# Nanobody edits at a mixed polar and nonpolar site on a YezG family protein

The target, a YezG family immunity protein from Pararhizobium, posed a problem of mixed chemistry. Its site combined a helix, strands and loops, with acidic and polar groups beside aliphatic and aromatic side chains. A binder had to cover nonpolar surface without depriving the polar groups of hydrogen-bond partners. All structures and binding effects described here came from computation rather than experiment.

Target sequence, possibly a single domain: MATLDSPAEIYNHVFDALLMLPEGDWLEIHLHADVDDGSVGLTADYRTNTDSTENLDVRKLDHSVSKAIRDLRRIMAGSTGKEWTKAHFLLKRSGEYSVHFD

Starting nanobody (VHH): QVQLVEYGGGSVQAGGYLRLSCVASGSGLFIRTMGWYRQAPGKERELVASITSGGSTNYADSVKGRFTISRDNAKNTVYLQMNSLKPEDTAVYYCAAALGFRSSFDYWGQGTQVTVSS

Backbone model:
Amino acid sequence: MATLDSPAEIYNHVFDALLMLPEGDWLEIHLHADVDDGSVGLTADYRTNTDSTENLDVRKLDHSVSKAIRDLRRIMAGSTGKEWTKAHFLLKRSGEYSVHFD
Amino acid sequence: QVQLVEYGGGSVQAGGYLRLSCVASGSGLFIRTMGWYRQAPGKERELVASITSGGSTNYADSVKGRFTISRDNAKNTVYLQMNSLKPEDTAVYYCAAALGFRSSFDYWGQGTQVTVSS
Repeated sequence: MATLDSPAEIYNHVFDALLMLPEGDWLEIHLHADVDDGSVGLTADYRTNTDSTENLDVRKLDHSVSKAIRDLRRIMAGSTGKEWTKAHFLLKRSGEYSVHFD
Repeated sequence: QVQLVEYGGGSVQAGGYLRLSCVASGSGLFIRTMGWYRQAPGKERELVASITSGGSTNYADSVKGRFTISRDNAKNTVYLQMNSLKPEDTAVYYCAAALGFRSSFDYWGQGTQVTVSS
């Protein structure tokens, strides 16, 4: 795995990995990350066209995803001075995405 | 809405080279696969090369060893380095993009002309 050194590269890596988790049709995929100095906690789900929400098994994600998210936190702390502890990645079927930090 | 703009087309002598680029406009867009198609007069549009955000590539047999596709994910830009050009490579080259996990190319550029003279 090449070193990811920009937010855009990290976002692409995370979304590329998330696409592999749903087993059916989906409209939105959500990943929630809780990050501290020693760990990354992840949960994920997806939404369908029938307005249902299905949990995703994040244990199937490659370990590089957690590393990428910690790297993102470091990069953003260096550039903005802020150390968020929560991130919410949203990917729509259209390819539109958003990432929110707390 | 994805908009694709191609750059770098032109005329060159056989044996020469060109580099095409294509920029996908918009913020907050995840584009899983980008690629290049070409269409010569009287022929069907054909895949030349494609590349995923993860770096996996695919090439038409007719261009293997001569063309190289690459991608800058930070800029949503795909490149096609075309070496050892032949008159048979003359065509309009179209950039294409597929969003999400679905593999169908749903977004297309206007195309850029490549002309290779003998």

Residues were numbered sequentially along each chain, not by an antibody scheme. Every edit was in the binder, and each variant was compared with the working design, the best so far. The starting nanobody had no reliably modelled binding position.

## L29V

L29V, in CDR1, appeared to leave predicted affinity about where it was. The smaller valine only grazed target G95, E96 and Y97, and the edit was not retained.

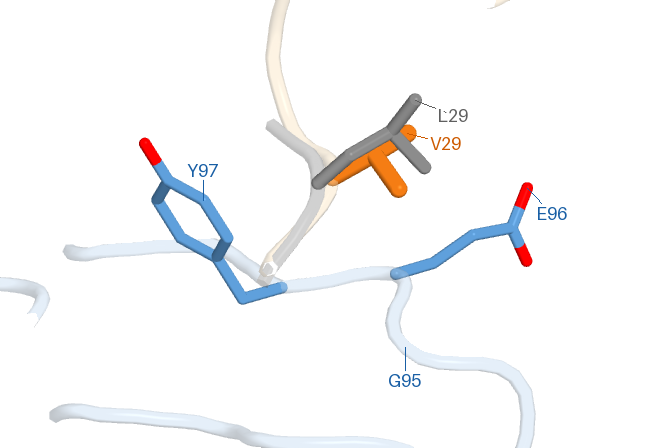
L29V near target G95, E96 and Y97, with the old side chain gray, the new one orange and target residues blue. The close-ups each come from a single predicted structure, whose polar contacts are dashed; the description keeps to bonds found in a majority of the models.

## G28V and S53T

Predicted binding fell after G28V in CDR1 and S53T in CDR2. Both edits introduced β-branched side chains, which restrict the backbone, but the complex remained too uncertain to assign a cause. Neither was kept.

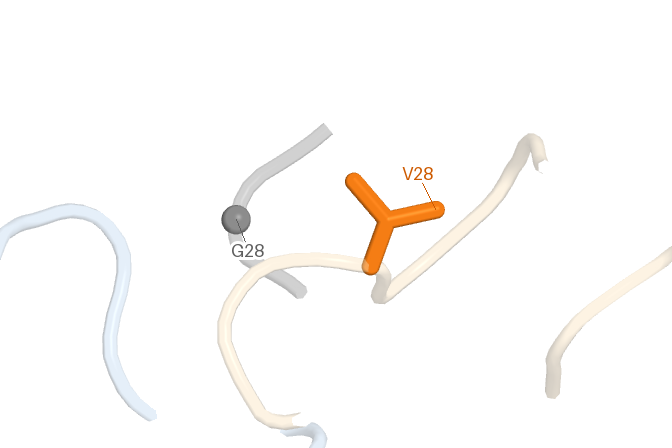
G28V, with the old binder laid onto the new pose and no target residue close enough to draw.

## G28T

G28T alone compromised predicted affinity and was discarded. No dependable binding position emerged, so contacts offered no explanation. Losing glycine's backbone freedom may have hindered CDR1.

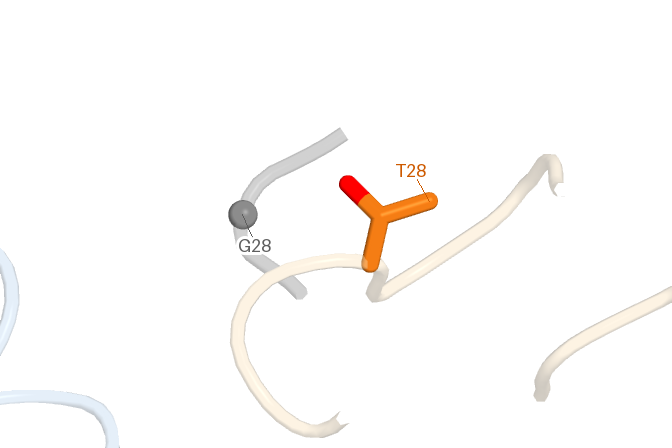
G28T, with the old binder superimposed on the new pose and no target residue within drawing range.

## G28N and F30I

With G28N and F30I in CDR1, computed affinity was lower. The pair replaced glycine with a polar amide and an aromatic ring with a branched aliphatic group. The binder's placement stayed unresolved, and both edits were dropped.

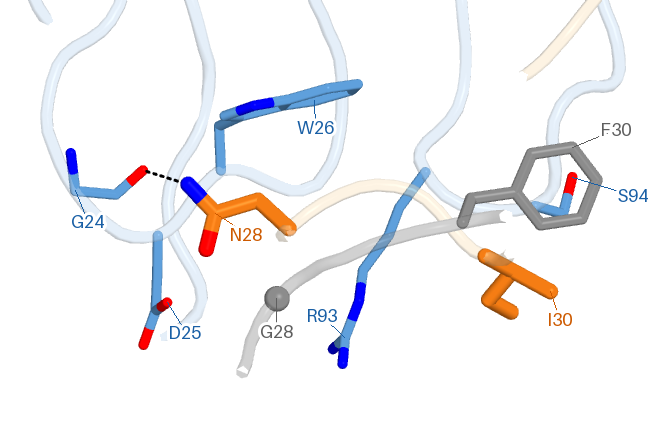
G28N and F30I near target G24, D25, W26, R93 and S94, with the old binder laid onto the new pose.

## F30L and G100D

Modelled binding went down with F30L in CDR1 and G100D in CDR3. One removed a ring and the other added a negative charge, but without a credible complex their effects could not be traced. The starting sequence remained the working design.

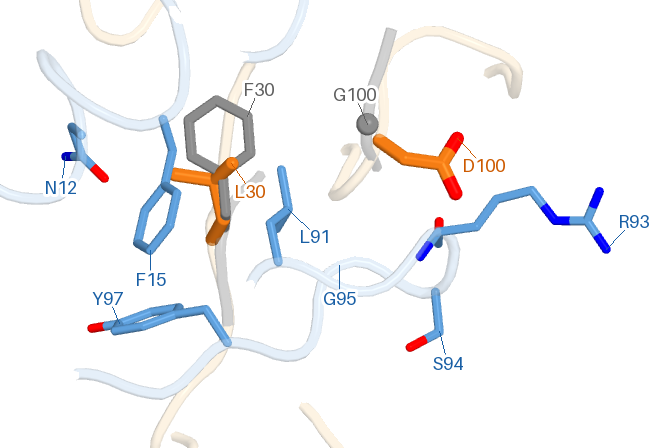
F30L and G100D, shown with target N12, F15, L91, R93, S94, G95 and Y97.

## F101M and R102D

F101M and R102D, both in CDR3, appeared to raise predicted affinity, and both were carried forward. The binder now adopted a defined position, with M101 against target L19 and W26. Flexible, nonpolar methionine plausibly fitted this hydrophobic pair better than a rigid phenyl ring. D102 made no persistent target contact, although the charge reversal could have acted indirectly. Neither edit was tested alone.

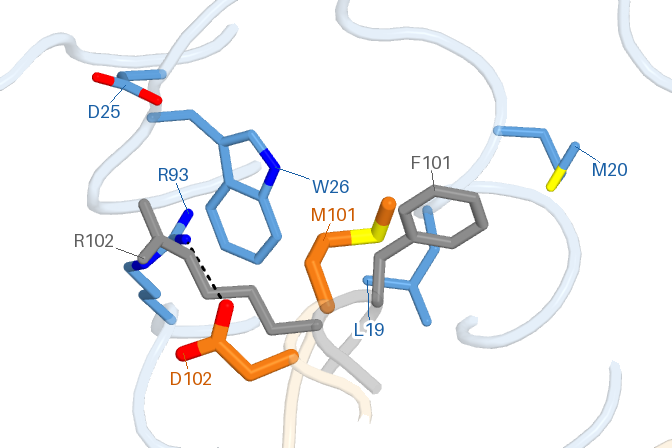
F101M and R102D, shown with target L19, M20, D25, W26 and R93.

## L29Y

Predicted binding improved after L29Y, which joined the working design. Leucine and tyrosine both lay against target E96, so the gain involved no new partner. The broader ring may have covered that stretch of strand more fully.

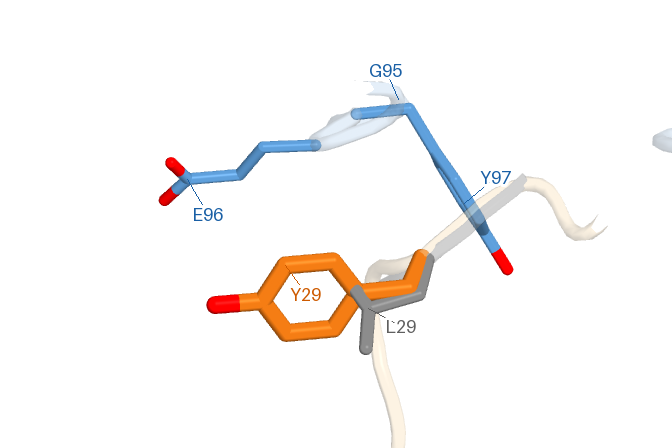
L29Y beside target G95, E96 and Y97.

## S53T and M101L

S53T with M101L weakened predicted affinity, and the pair was rejected. Binder T53 preserved serine's hydrogen bond to target D16 and added contact with N12. However, M101 in the working design had touched target L19, W26 and R93 and formed a backbone hydrogen bond with R93, whereas L101 retained only L19. Binder F30 also lost its packing against target G95. Leucine's shorter, branched shape was the likelier cause, though it was not isolated.

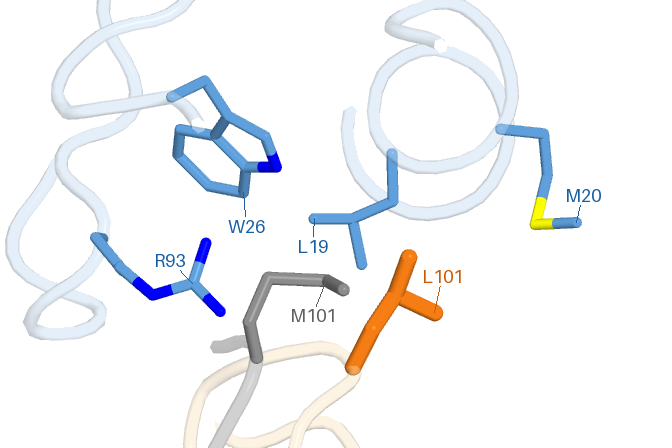
M101L among target L19, M20, W26 and R93.

## F30K

Once F30K was in the sequence, computed affinity was far lower. Binder F30 had packed against target N12, F15, D16, L19, L91 and G95, bridging helix and strands, while its backbone hydrogen-bonded to that of G95. With lysine, the binder could no longer be placed reliably. A charged side chain probably suited this largely nonpolar pocket poorly, despite the nearby D16. F30 was retained.

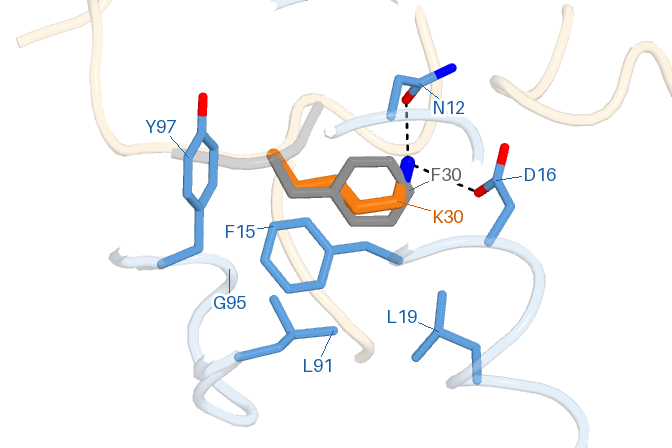
F30K amid target N12, F15, D16, L19, L91, G95 and Y97.

## Y29W and G54N

Modelled binding went up with Y29W in CDR1 and G54N in CDR2, and both entered the working design. Tyrosine had contacted only target E96, whereas the larger indole lay across S94, G95 and E96. Binder N54, like the glycine before it, only brushed target D16. The wider coverage suggested that tryptophan supplied the gain, although the edits were not separated.

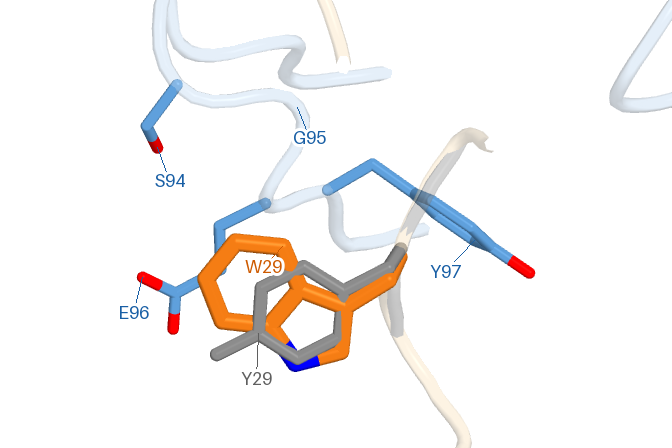
Y29W alongside target S94, G95, E96 and Y97.

## F30M and N54H

F30M and N54H together appeared to lower predicted affinity and were not kept. Binder M30 held most of phenylalanine's contacts, including the backbone bond to target G95, but lost N12 and L91. H54 went beyond asparagine's glancing contact, packing against target D16 and M20 and hydrogen-bonding to the D16 backbone. In the binder framework, A74 gained a backbone hydrogen bond to target N12, while N73 lost contact with it. The new bonds may not have compensated for a less completely filled pocket.

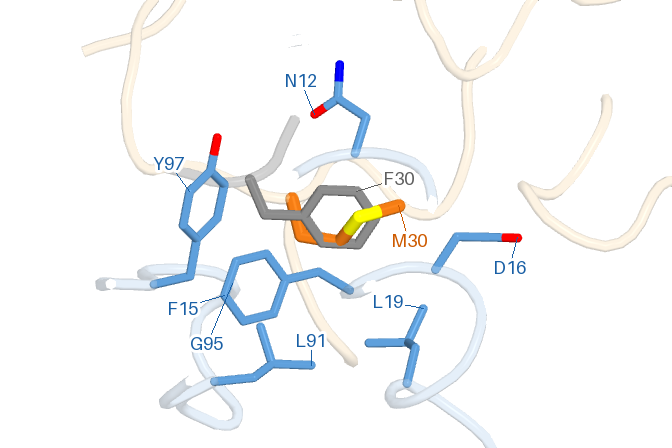
F30M amid target N12, F15, D16, L19, L91, G95 and Y97.

## G28S and F30M

Predicted binding fell sharply after G28S and F30M, and both were discarded. Binder G28 had formed a backbone hydrogen bond with target Y97, close to the one between F30 and target G95, but the variant had no dependable binding position. Because M30 had been compatible with a defined complex in the preceding variant, serine at position 28 probably contributed to the loss.

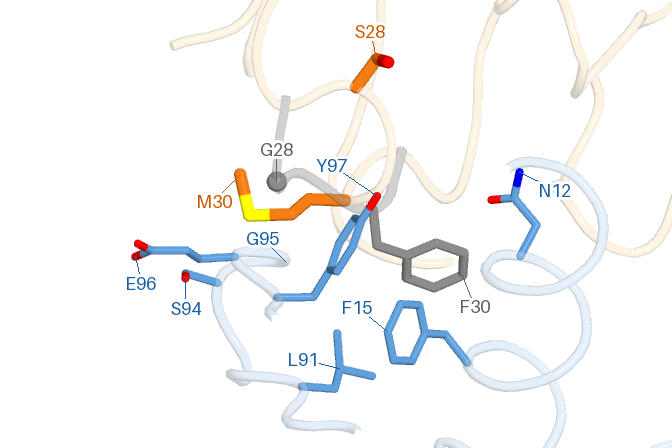
G28S and F30M near target N12, F15, L91 and S94 through Y97, with the variant laid onto the earlier design's pose.

## F30I and M101Q

F30I with M101Q severely compromised predicted affinity, leaving the working design unchanged. Binder I30 touched target F15, L91 and Y97 but gave up packing against N12, D16, L19 and G95. Q101 exchanged packing against target L19 and R93 for contact with D25, stayed against W26 and hydrogen-bonded to its backbone. Binder N73 also lost target N12. The backbone bonds to G95 and R93 both survived, suggesting that they could not make up for lost side-chain packing, notably around L19.

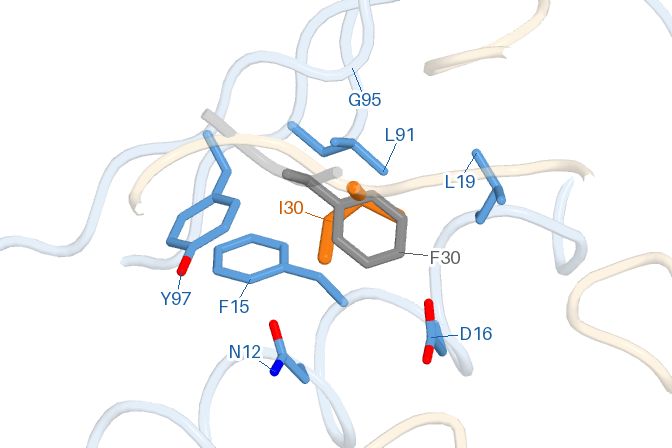
F30I amid target N12, F15, D16, L19, L91, G95 and Y97.

## G28N and N54F

With G28N and N54F in place, computed affinity was much lower, and neither was retained. Binder N28 kept the backbone bond to target Y97, and F54 packed against target D16, which asparagine had only skimmed. These contacts did not explain the decline. Strain in CDR1 or a nonpolar ring crowding the D16 carboxylate were possible causes.

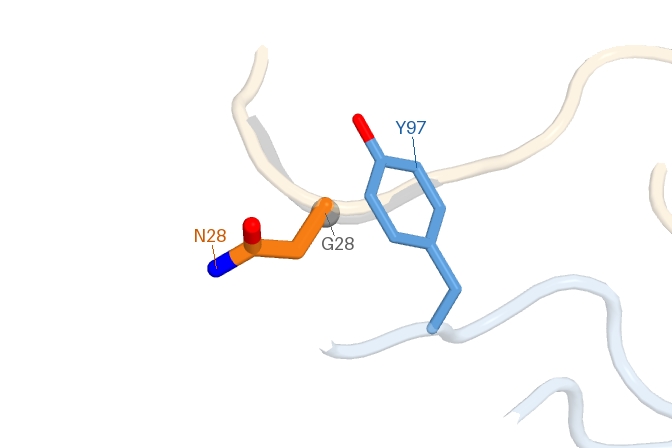
G28N beside target Y97.

## R32Q

Modelled binding dropped steeply with R32Q in CDR1, which was rejected. Arginine had rested against target L19, whereas the shorter glutamine scarcely reached it. Arginine's long aliphatic stem probably helped cover the leucine, and its charge may also have complemented the acidic helix.

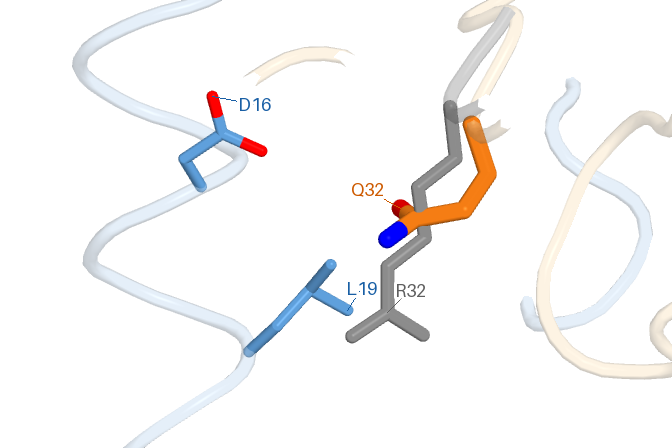
R32Q near target D16 and L19.

## G28F

G28F appeared to leave predicted affinity far lower and was not kept. Where glycine had bonded to the backbone of target Y97, phenylalanine gave no trustworthy complex. Every variant that replaced G28 fared worse, whether the substitute was small, polar or bulky. This suggested a need for glycine's compactness or backbone freedom, although only G28T and G28F were tested alone.

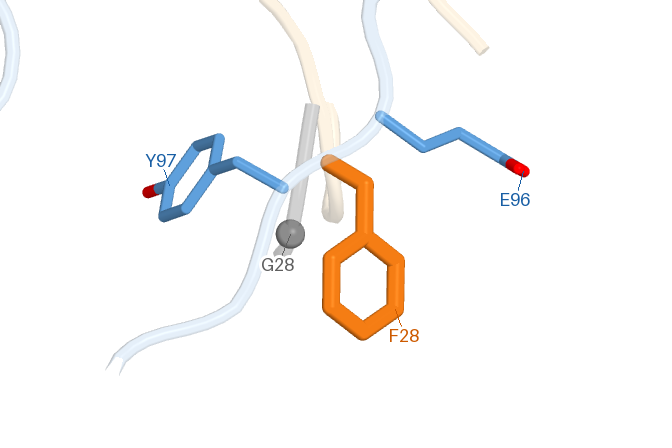
G28F near target E96 and Y97.

## The resulting design and the target's preferences

The best design overall carried L29W, G54N, F101M and R102D: QVQLVEYGGGSVQAGGYLRLSCVASGSGWFIRTMGWYRQAPGKERELVASITSNGSTNYADSVKGRFTISRDNAKNTVYLQMNSLKPEDTAVYYCAAALGMDSSFDYWGQGTQVTVSS

Its predicted binding was far better than that of the starting nanobody, and its interface was modelled with moderate confidence.

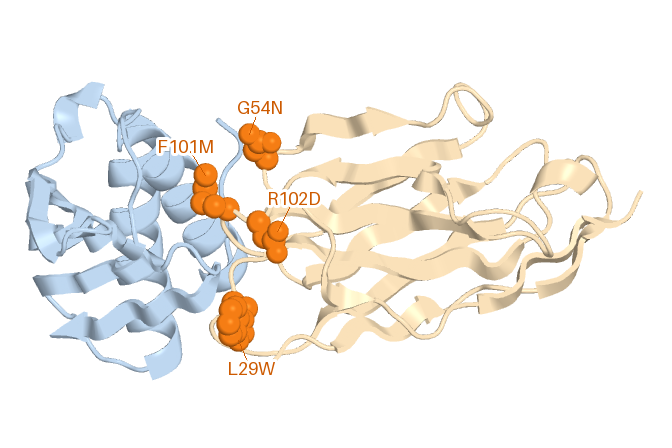
The whole final complex, with the target pale blue, the binder pale orange and side chains that differ from the start as orange spheres.

The predictions favored an interface centered on CDR1. Binder G28 and F30 formed backbone bonds to target Y97 and G95, while the F30 ring filled the pocket between helix and strands. Position 29 favored a large aromatic side chain, with tryptophan covering target S94 through E96. Long, unbranched side chains suited target L19, with binder R32 against it and M101 also reaching W26 and R93. Binder S53 supplied a hydroxyl to target D16, and framework residues N73 and A74 rested on target N12 and E9. The individual value of binder N54 and D102 remained unresolved.

The predictions argued against adding any side chain at binder position 28, replacing the ring at 30 or shortening R32. Variants with leucine or glutamine at 101, or a ring at 54, also fared worse, though always alongside another edit. Extra hydrogen bonds were not favored when they came at the expense of packing around target F15, L19 and L91.